Changes to a Nanobody Directed at a STAS Domain-Containing Protein

The target was a STAS domain-containing protein from Actinoallomurus.

Target sequence: MVKDLDVDVTDVSGPIAVLTVKGELNLYTSGGFRTAVRGAGGHGHPHLILDVSGVPFCDSSGLSALIMLHRWAGEAGGSFTLAAVPDRMARLLQMSGVDQTIPIQPTVREALERHPHRGDRTSAPQG

Starting nanobody, numbered sequentially along the chain: QVQLVESGGGSVQAGGSLRLSCAASGNTSIIRTMGWFRQGPGKEREGVASIFVGLDSTYYTDSVKGRFTISQDNAKNTIYLQMNSLKPEDTAMYFCAGSKRYRINFISPEKIDYWGRGTQVTVSS

Structure prediction before any mutation:
């Protein structure tokens, strides 16, 4: 079981941040993952696109984390989209029905281009 | 160009306490995770504790949970490791470590971007 995961802020487009995730989403990583993603959203980018091309494995703890983040983002007035989902993870998302709840785009580029807030200004608090 | 400088190491009897400090200087705004690794005699360098800079998220390796507390003072770009109930097996060189990414569980030394020179902690029985 891989216990290692990182989250990097790799792009910002107004109120949209692209987060690149590398490692496995499992029991050992899901708690820290949730905190990292929420922390990145707290920097004035309520709309999050997660590039999961580097996430070859996701278990039930990982699925729960994704569902919780999607709900959190929506309740905070933002959004949560997955991009570049690897084939193995895509199959798991489909079997669990999570792909019907969380928006998925084939690439980060498409996620950005199709985003309803593309071109909007940042909504970050100024004080 | 980031520099990490540790302080607070030393020798104590088993059951004692020490507080380590790590001050970051230079381009510190890019650091997302800071924490501590340690390397005991004949052992591999292992993660001890970490904190997400500017957030209240912490991680501890199992052997130190309940005894060690990591904290941060963001105004001073400094993290602290309060080490209580020290045991001889805590004897190690303690290294401050920093990453430009949020590092969940803080266990892979090869993914660390910045290292301090280390401070020695010795716990005698």
């Amino acid at each position: 079981m891989v216990k290692d995961l990182d989250v990097d802020v790799t792009d910002v487009s107004g109120p949209i941040a692209v987060l690149t995730v590398k490692g496995e989403l499992n029991l050992y990583t899901s708690g820290g993952f949730r905190t990292a993603v929420r922390g990145a959203g707290g920097h004035g980018h309520p709309h999050l696109i997660l590039d999961v091309s580097g996430v070859p494995f996701c278990d039930s703890s990982g699925l729960s984390a994704l569902i919780m983040l999607h709900r959190w983002a929506g309740e905070a007035g933002g959004s949560f989209t997955l991009a570049a989902v690897p084939d193995r993870m895509a199959r798991l998302l489909q079997m669990s029905g999570v792909d019907q709840t969380i928006p998925i785009q084939p690439t980060v580029r498409e996620a950005l281009e199709r985003h309803p807030h593309r071109g909007d200004r940042t909504s970050a608090p100024q004080g | 160009q980031v520099q990490l400088v540790e302080s607070g190491g030393g020798s104590v009897q088993a059951g004692g306490s020490l507080r380590l400090s790590c001050a970051a200087s230079g381009n510190t705004s890019i650091i997302r995770t800071m924490g501590w690794f340690r390397q005991g005699p004949g052992k591999e360098r292992e993660g001890v504790a970490s904190i997400f800079v500017g957030l209240d998220s912490t991680y501890y390796t199992d052997s130190v949970k309940g005894r060690f507390t990591i904290s941060q003072d963001n105004a001073k770009n400094t993290i602290y490791l309060q080490m209580n109930s020290l045991k001889p097996e805590d004897t190690a060189m303690y290294f401050c470590a920093g990453s430009k990414r949020y590092r969940i569980n803080f266990i892979s030394p090869e993914k660390i971007d910045y290292w301090g020179r280390g401070t020695q902690v010795t716990v005698s029985s």

All structures and binding effects described here were computed, and none was measured.

In the first step, grafting I104V onto the starting nanobody improved its predicted grip. In CDR3, Ile104 had paired backbones with target Leu5 and packed against Leu5, Thr29, Gly32 and Phe33. Valine kept all but the Phe33 contact, while binder Tyr102 reached target Ala40 and binder Asn105 reached target Val2 and Asp4. The shorter side chain may have let the loop settle closer. This design became the template for further changes.

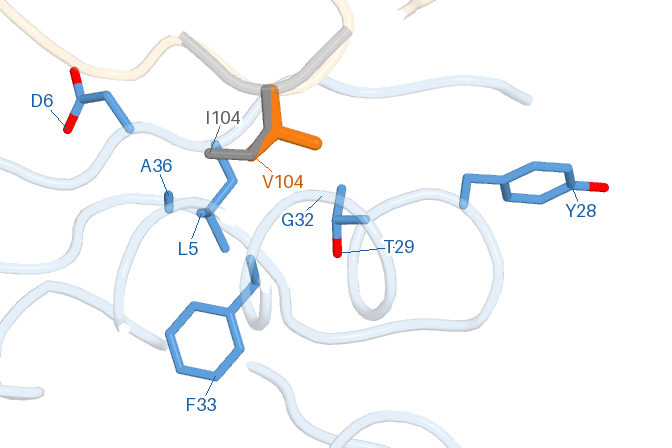
I104V near target Leu5, Thr29, Gly32 and Phe33, with the old side chain gray, the new one orange and target residues blue. The close-ups each come from a single predicted structure, whose polar contacts are dashed; some don't hold up in repeat predictions, and the text doesn't count them.

Y102V, also in CDR3, probably impaired binding severely, according to the predictions. Tyrosine had formed a backbone hydrogen bond with target Val7 and rested on Ala36 and Ala40 of the target helix. The variant had no reliable pose, perhaps because valine was too short to span strand and helix.

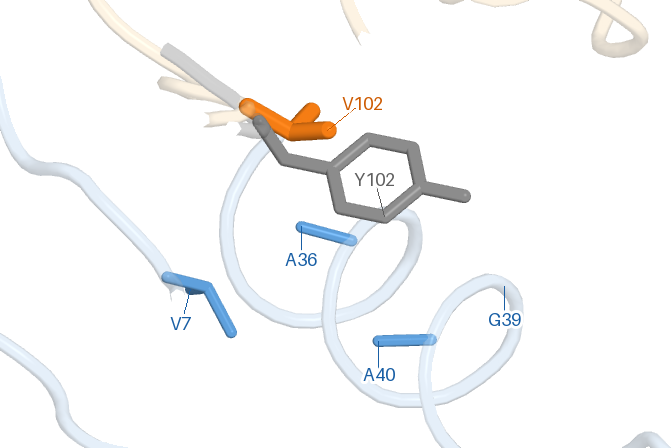
Y102V laid onto the template's pose, near target Val7, Ala36 and Ala40.

As I read the predictions, S108Y was a loss for binding. The CDR3 serine had hydrogen-bonded to target Asp4, whereas tyrosine merely lay against it, and binder Asn105 and Ile107 lost their packing on that aspartate. A bulky ring seemed a poor substitute for a small polar group.

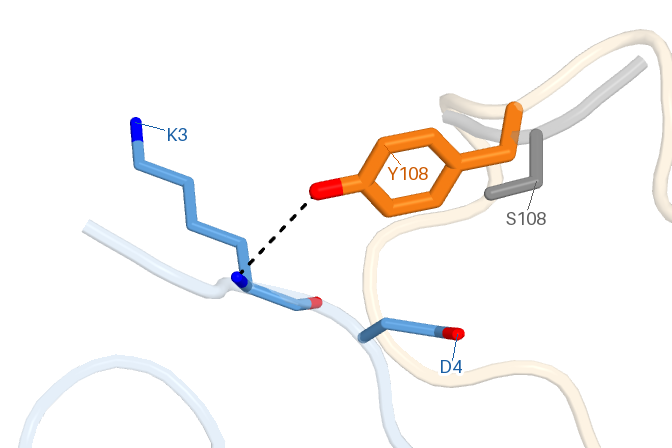
S108Y beside target Lys3 and Asp4.

Introducing F52Y into CDR2 of the template greatly loosened its modelled grip. Both rings packed on target Thr35 and Ala36, but with tyrosine, binder Ser57 left Thr35 and binder Arg101 approached the like-charged target Lys22. The added hydroxyl may have been hard to accommodate against the helix.

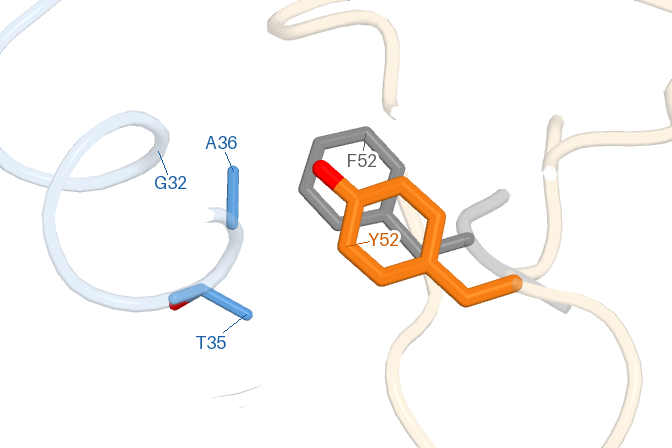
F52Y near target Gly32, Thr35 and Ala36.

F52S probably weakened binding sharply too, on the computed evidence. It removed the ring that had covered target Thr35 and Ala36, and no dependable complex emerged. A small polar residue presumably could not replace that hydrophobic surface.

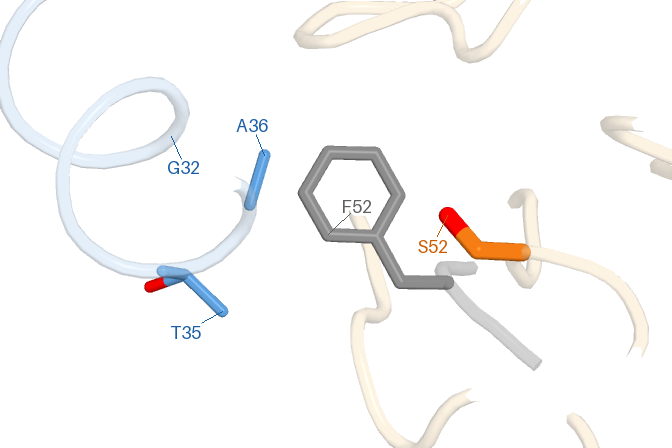
F52S near target Gly32, Thr35 and Ala36.

In my reading, R103F was a non-event for predicted binding. The CDR3 arginine had packed on target Asp6 and formed a salt bridge with it; phenylalanine lay against target Asp4 instead. Binder Arg101 and Lys111 formed new salt bridges to Asp6, which may have compensated. The template kept its arginine.

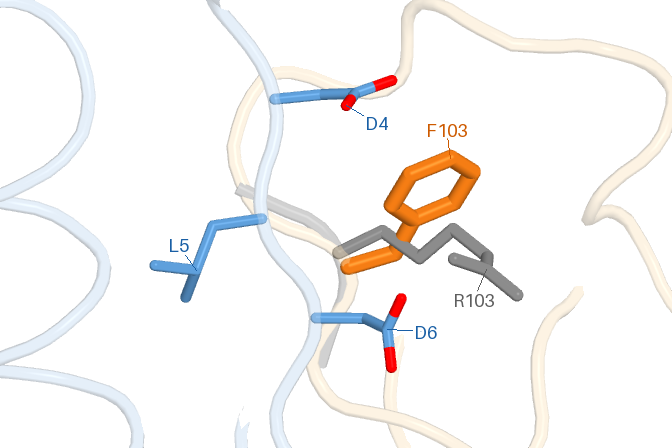
R103F beside target Asp4, Leu5 and Asp6.

Grafting R103T onto the template tightened its predicted grip. Threonine packed on target Asp4 and Asp6, with a hydrogen bond to Asp6 replacing the salt bridge. Binder Arg101 moved its own salt bridge from target Asp8 to Asp6, and binder Phe106 gained a backbone hydrogen bond to Asp4. Residues branched at the beta carbon favor extended backbones, so threonine may have steadied CDR3 along the target strand. The change joined I104V in the template.

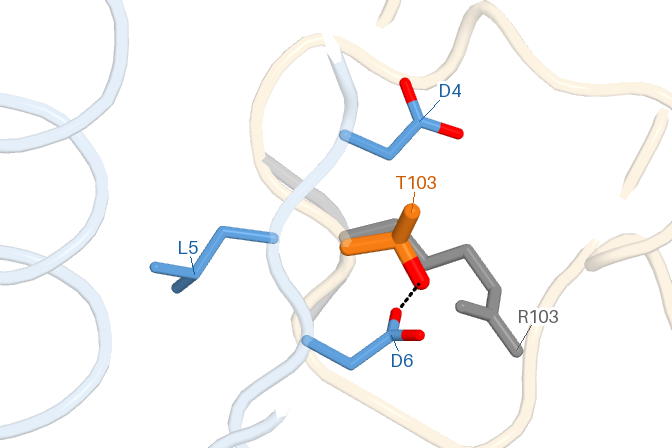
R103T beside target Asp4, Leu5 and Asp6.

Y102H was computed to impair binding markedly. Histidine preserved the backbone bond to target Val7 and the packing on Ala36, but no longer reached Ala40. Together with the valine result, this suggested that the helix needed a large side chain here and that backbone pairing alone was insufficient.

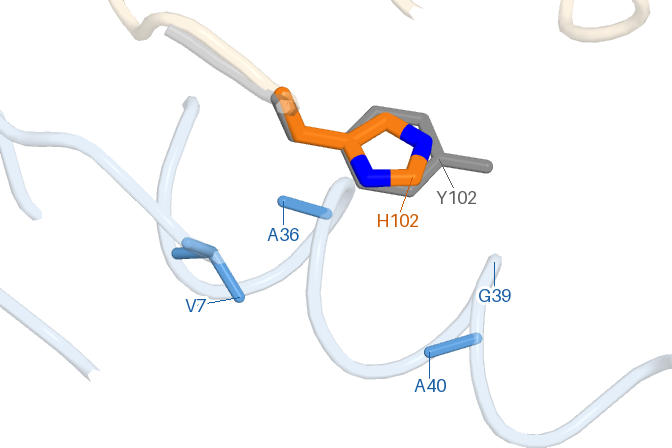
Y102H near target Val7, Ala36 and Ala40.

To my eye, S108D left predicted binding much as it was. Aspartate retained the backbone hydrogen bond that serine now made to target Asp4, but lost the side-chain bond and brought like charges together. The contacts did not explain why this cost so little. Serine was retained.

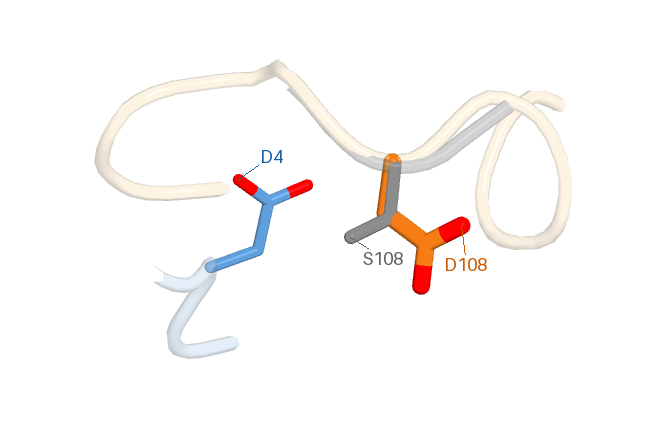
S108D beside target Asp4.

Placing Y59F in the template left its modelled grip essentially unchanged. This CDR2 tyrosine had only grazed target Val2, and phenylalanine made no lasting contact. The hydroxyl apparently mattered little at the edge of the interface, and the change was set aside.

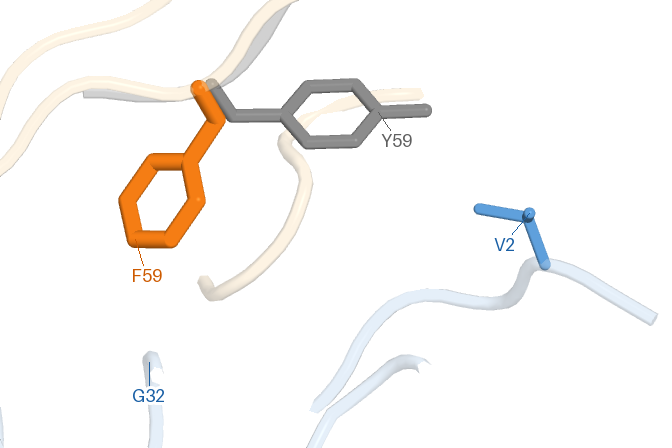
Y59F with target Val2 and Gly32.

T103I probably made no difference to binding, judging from the models. Isoleucine still packed on target Asp6 but gave up the hydrogen bond to it and the contact with Asp4. Since isoleucine is also beta-branched, shape may have counted for more than the hydroxyl. Threonine stayed in the template.

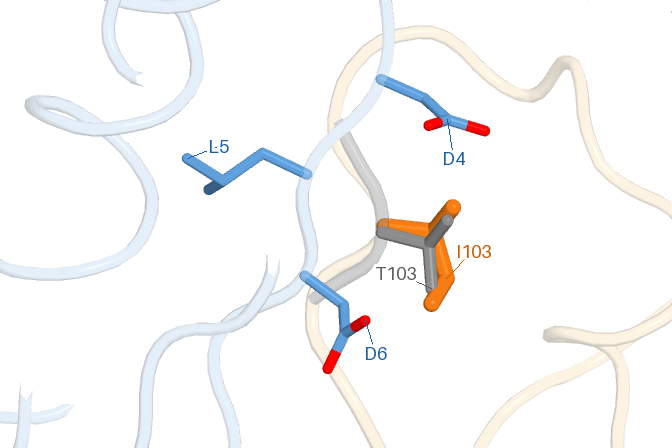
T103I beside target Asp4, Leu5 and Asp6.

I took S108G to be a loss for predicted binding. Serine's backbone and side-chain hydrogen bonds to target Asp4 both disappeared, and binder Tyr102 slipped off target Ala40. As aspartate had been tolerated, the likelier cause was glycine's flexibility and lost backbone bond, rather than the missing hydroxyl alone.

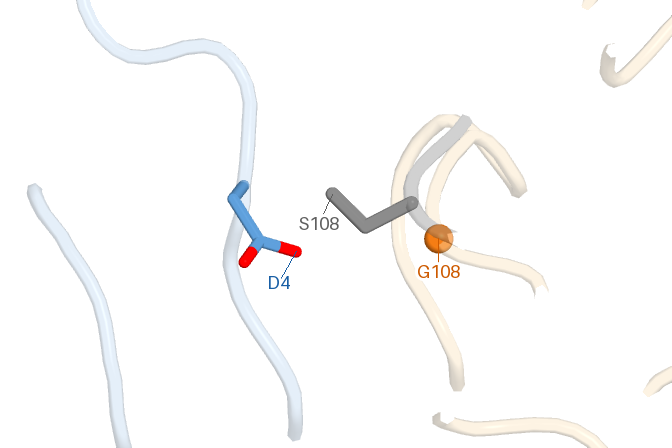
S108G beside target Asp4.

Grafting V104R onto the template loosened its predicted grip drastically. Valine had sat among target Leu5, Thr29 and Gly32, whereas the arginine variant could not be placed with confidence. A long, charged side chain was probably ill suited to this confined, largely nonpolar site.

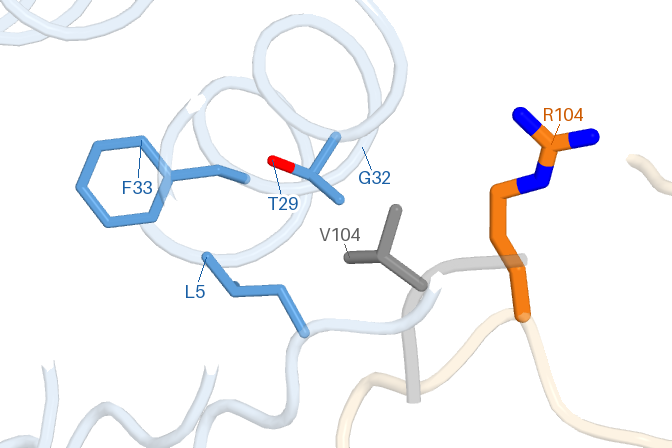
V104R among target Leu5, Thr29, Gly32 and Phe33.

V104L was likewise expected to impair binding severely. Leucine reproduced valine's backbone bond and packing partners, yet neighboring binder Thr103 lost its packing on target Asp4 and Asp6. Leucine branches farther from the backbone than valine or isoleucine, and that shape may have displaced the loop.

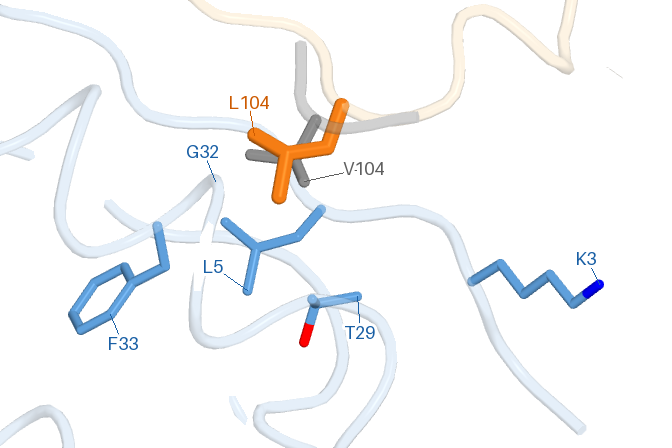
V104L among target Leu5, Thr29, Gly32 and Phe33.

As I saw it, I107V was neutral for predicted binding. Shortening this CDR3 residue removed its contact with target Val2 but preserved packing on Lys3 and the backbone hydrogen bond to Asp4. The extra methyl group seemed dispensable, although the template kept isoleucine.

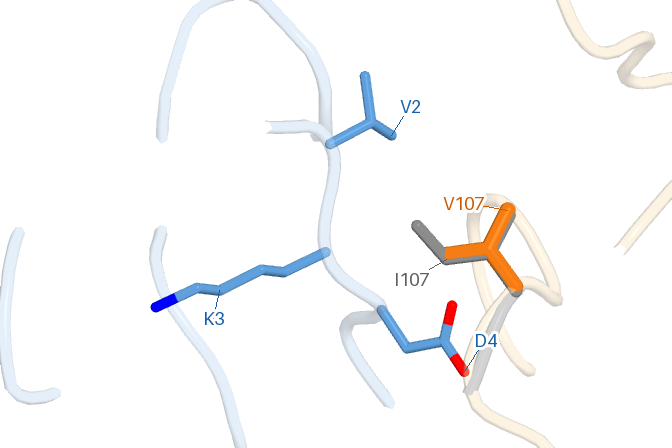
I107V beside target Val2, Lys3 and Asp4.

Adding S57L to the template greatly weakened its computed grip. The CDR2 serine had touched target Thr35, and leucine reached Gly32 as well. However, binder Thr103 lost its packing on target Asp4 and Asp6, and binder Asn105 left target Val2. Extra bulk against the helix may have shifted CDR3 out of position.

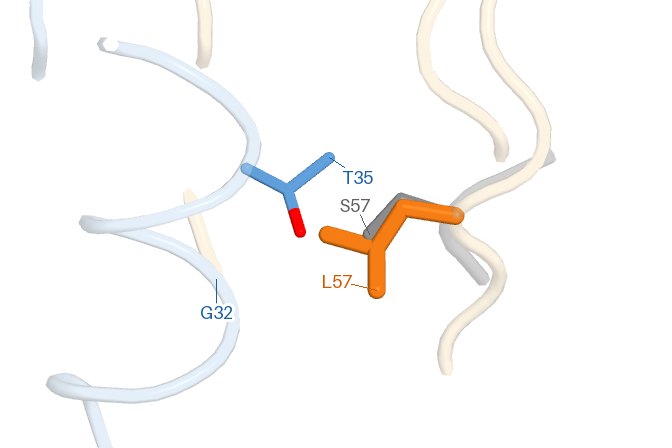
S57L near target Gly32 and Thr35.

V104F probably damaged binding badly, by the same calculations. No credible pose was found to replace the one in which valine paired with target Leu5 and touched Thr29 and Gly32. The ring was presumably too large for a site where even isoleucine had fared less well than valine.

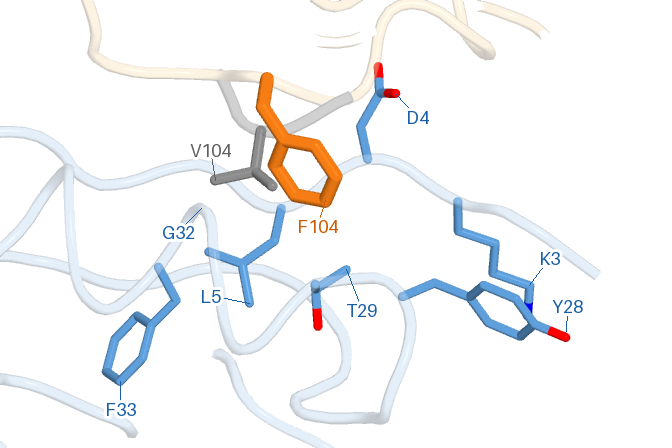
V104F laid onto the template's pose, among target Leu5, Thr29, Gly32 and Phe33.

On my reading, F52L was of no consequence for predicted binding. Leucine held target Ala36 but released Thr35, which binder Leu55 now contacted. Set beside tyrosine and serine, this implied that the position needed nonpolar bulk but not necessarily a ring. Phenylalanine was retained.

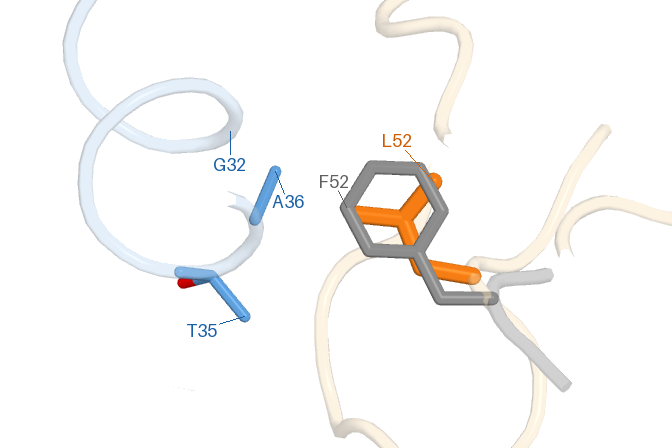
F52L near target Gly32, Thr35 and Ala36.

The best design overall carried I104V and R103T. It was predicted to bind far better than the starting nanobody, and its interface was modelled with confidence.

Final sequence: QVQLVESGGGSVQAGGSLRLSCAASGNTSIIRTMGWFRQGPGKEREGVASIFVGLDSTYYTDSVKGRFTISQDNAKNTIYLQMNSLKPEDTAMYFCAGSKRYTVNFISPEKIDYWGRGTQVTVSS

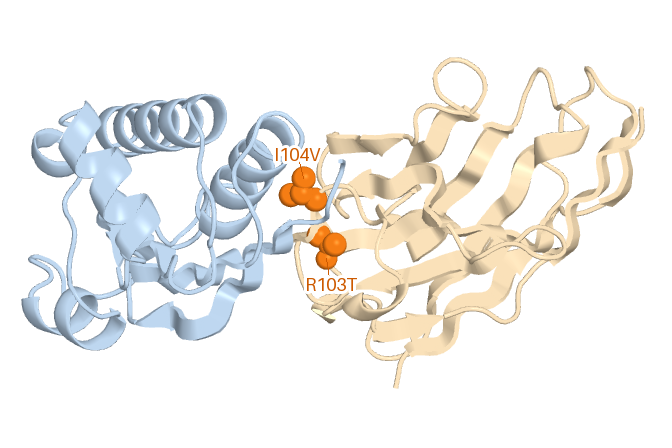
The final complex, with the target pale blue, the binder pale orange and the side chains that differ from the start as orange spheres.

For this target, the predictions favored a CDR3 that paired its backbone with the strand at Leu5 and Val7 through binder positions 104 and 102. Position 104 did best with small, beta-branched valine, and tolerated leucine, phenylalanine and arginine very poorly. Position 102 needed the large tyrosine ring against target Ala36 and Ala40. Between them, threonine or isoleucine suited position 103, and no positive charge was required there, although binder Arg101 and Lys111 paired with target Asp6 in the final model. Near target Asp4, position 108 favored a small polar residue, serine or aspartate, over glycine or tyrosine.

Against the target helix, the predictions favored phenylalanine or leucine at binder position 52 and the small serine at 57. Positions 59 and 107 accepted conservative changes without benefit. The main things to avoid were added bulk at 57 or 104, a hydroxyl at 52, and a smaller side chain at 102.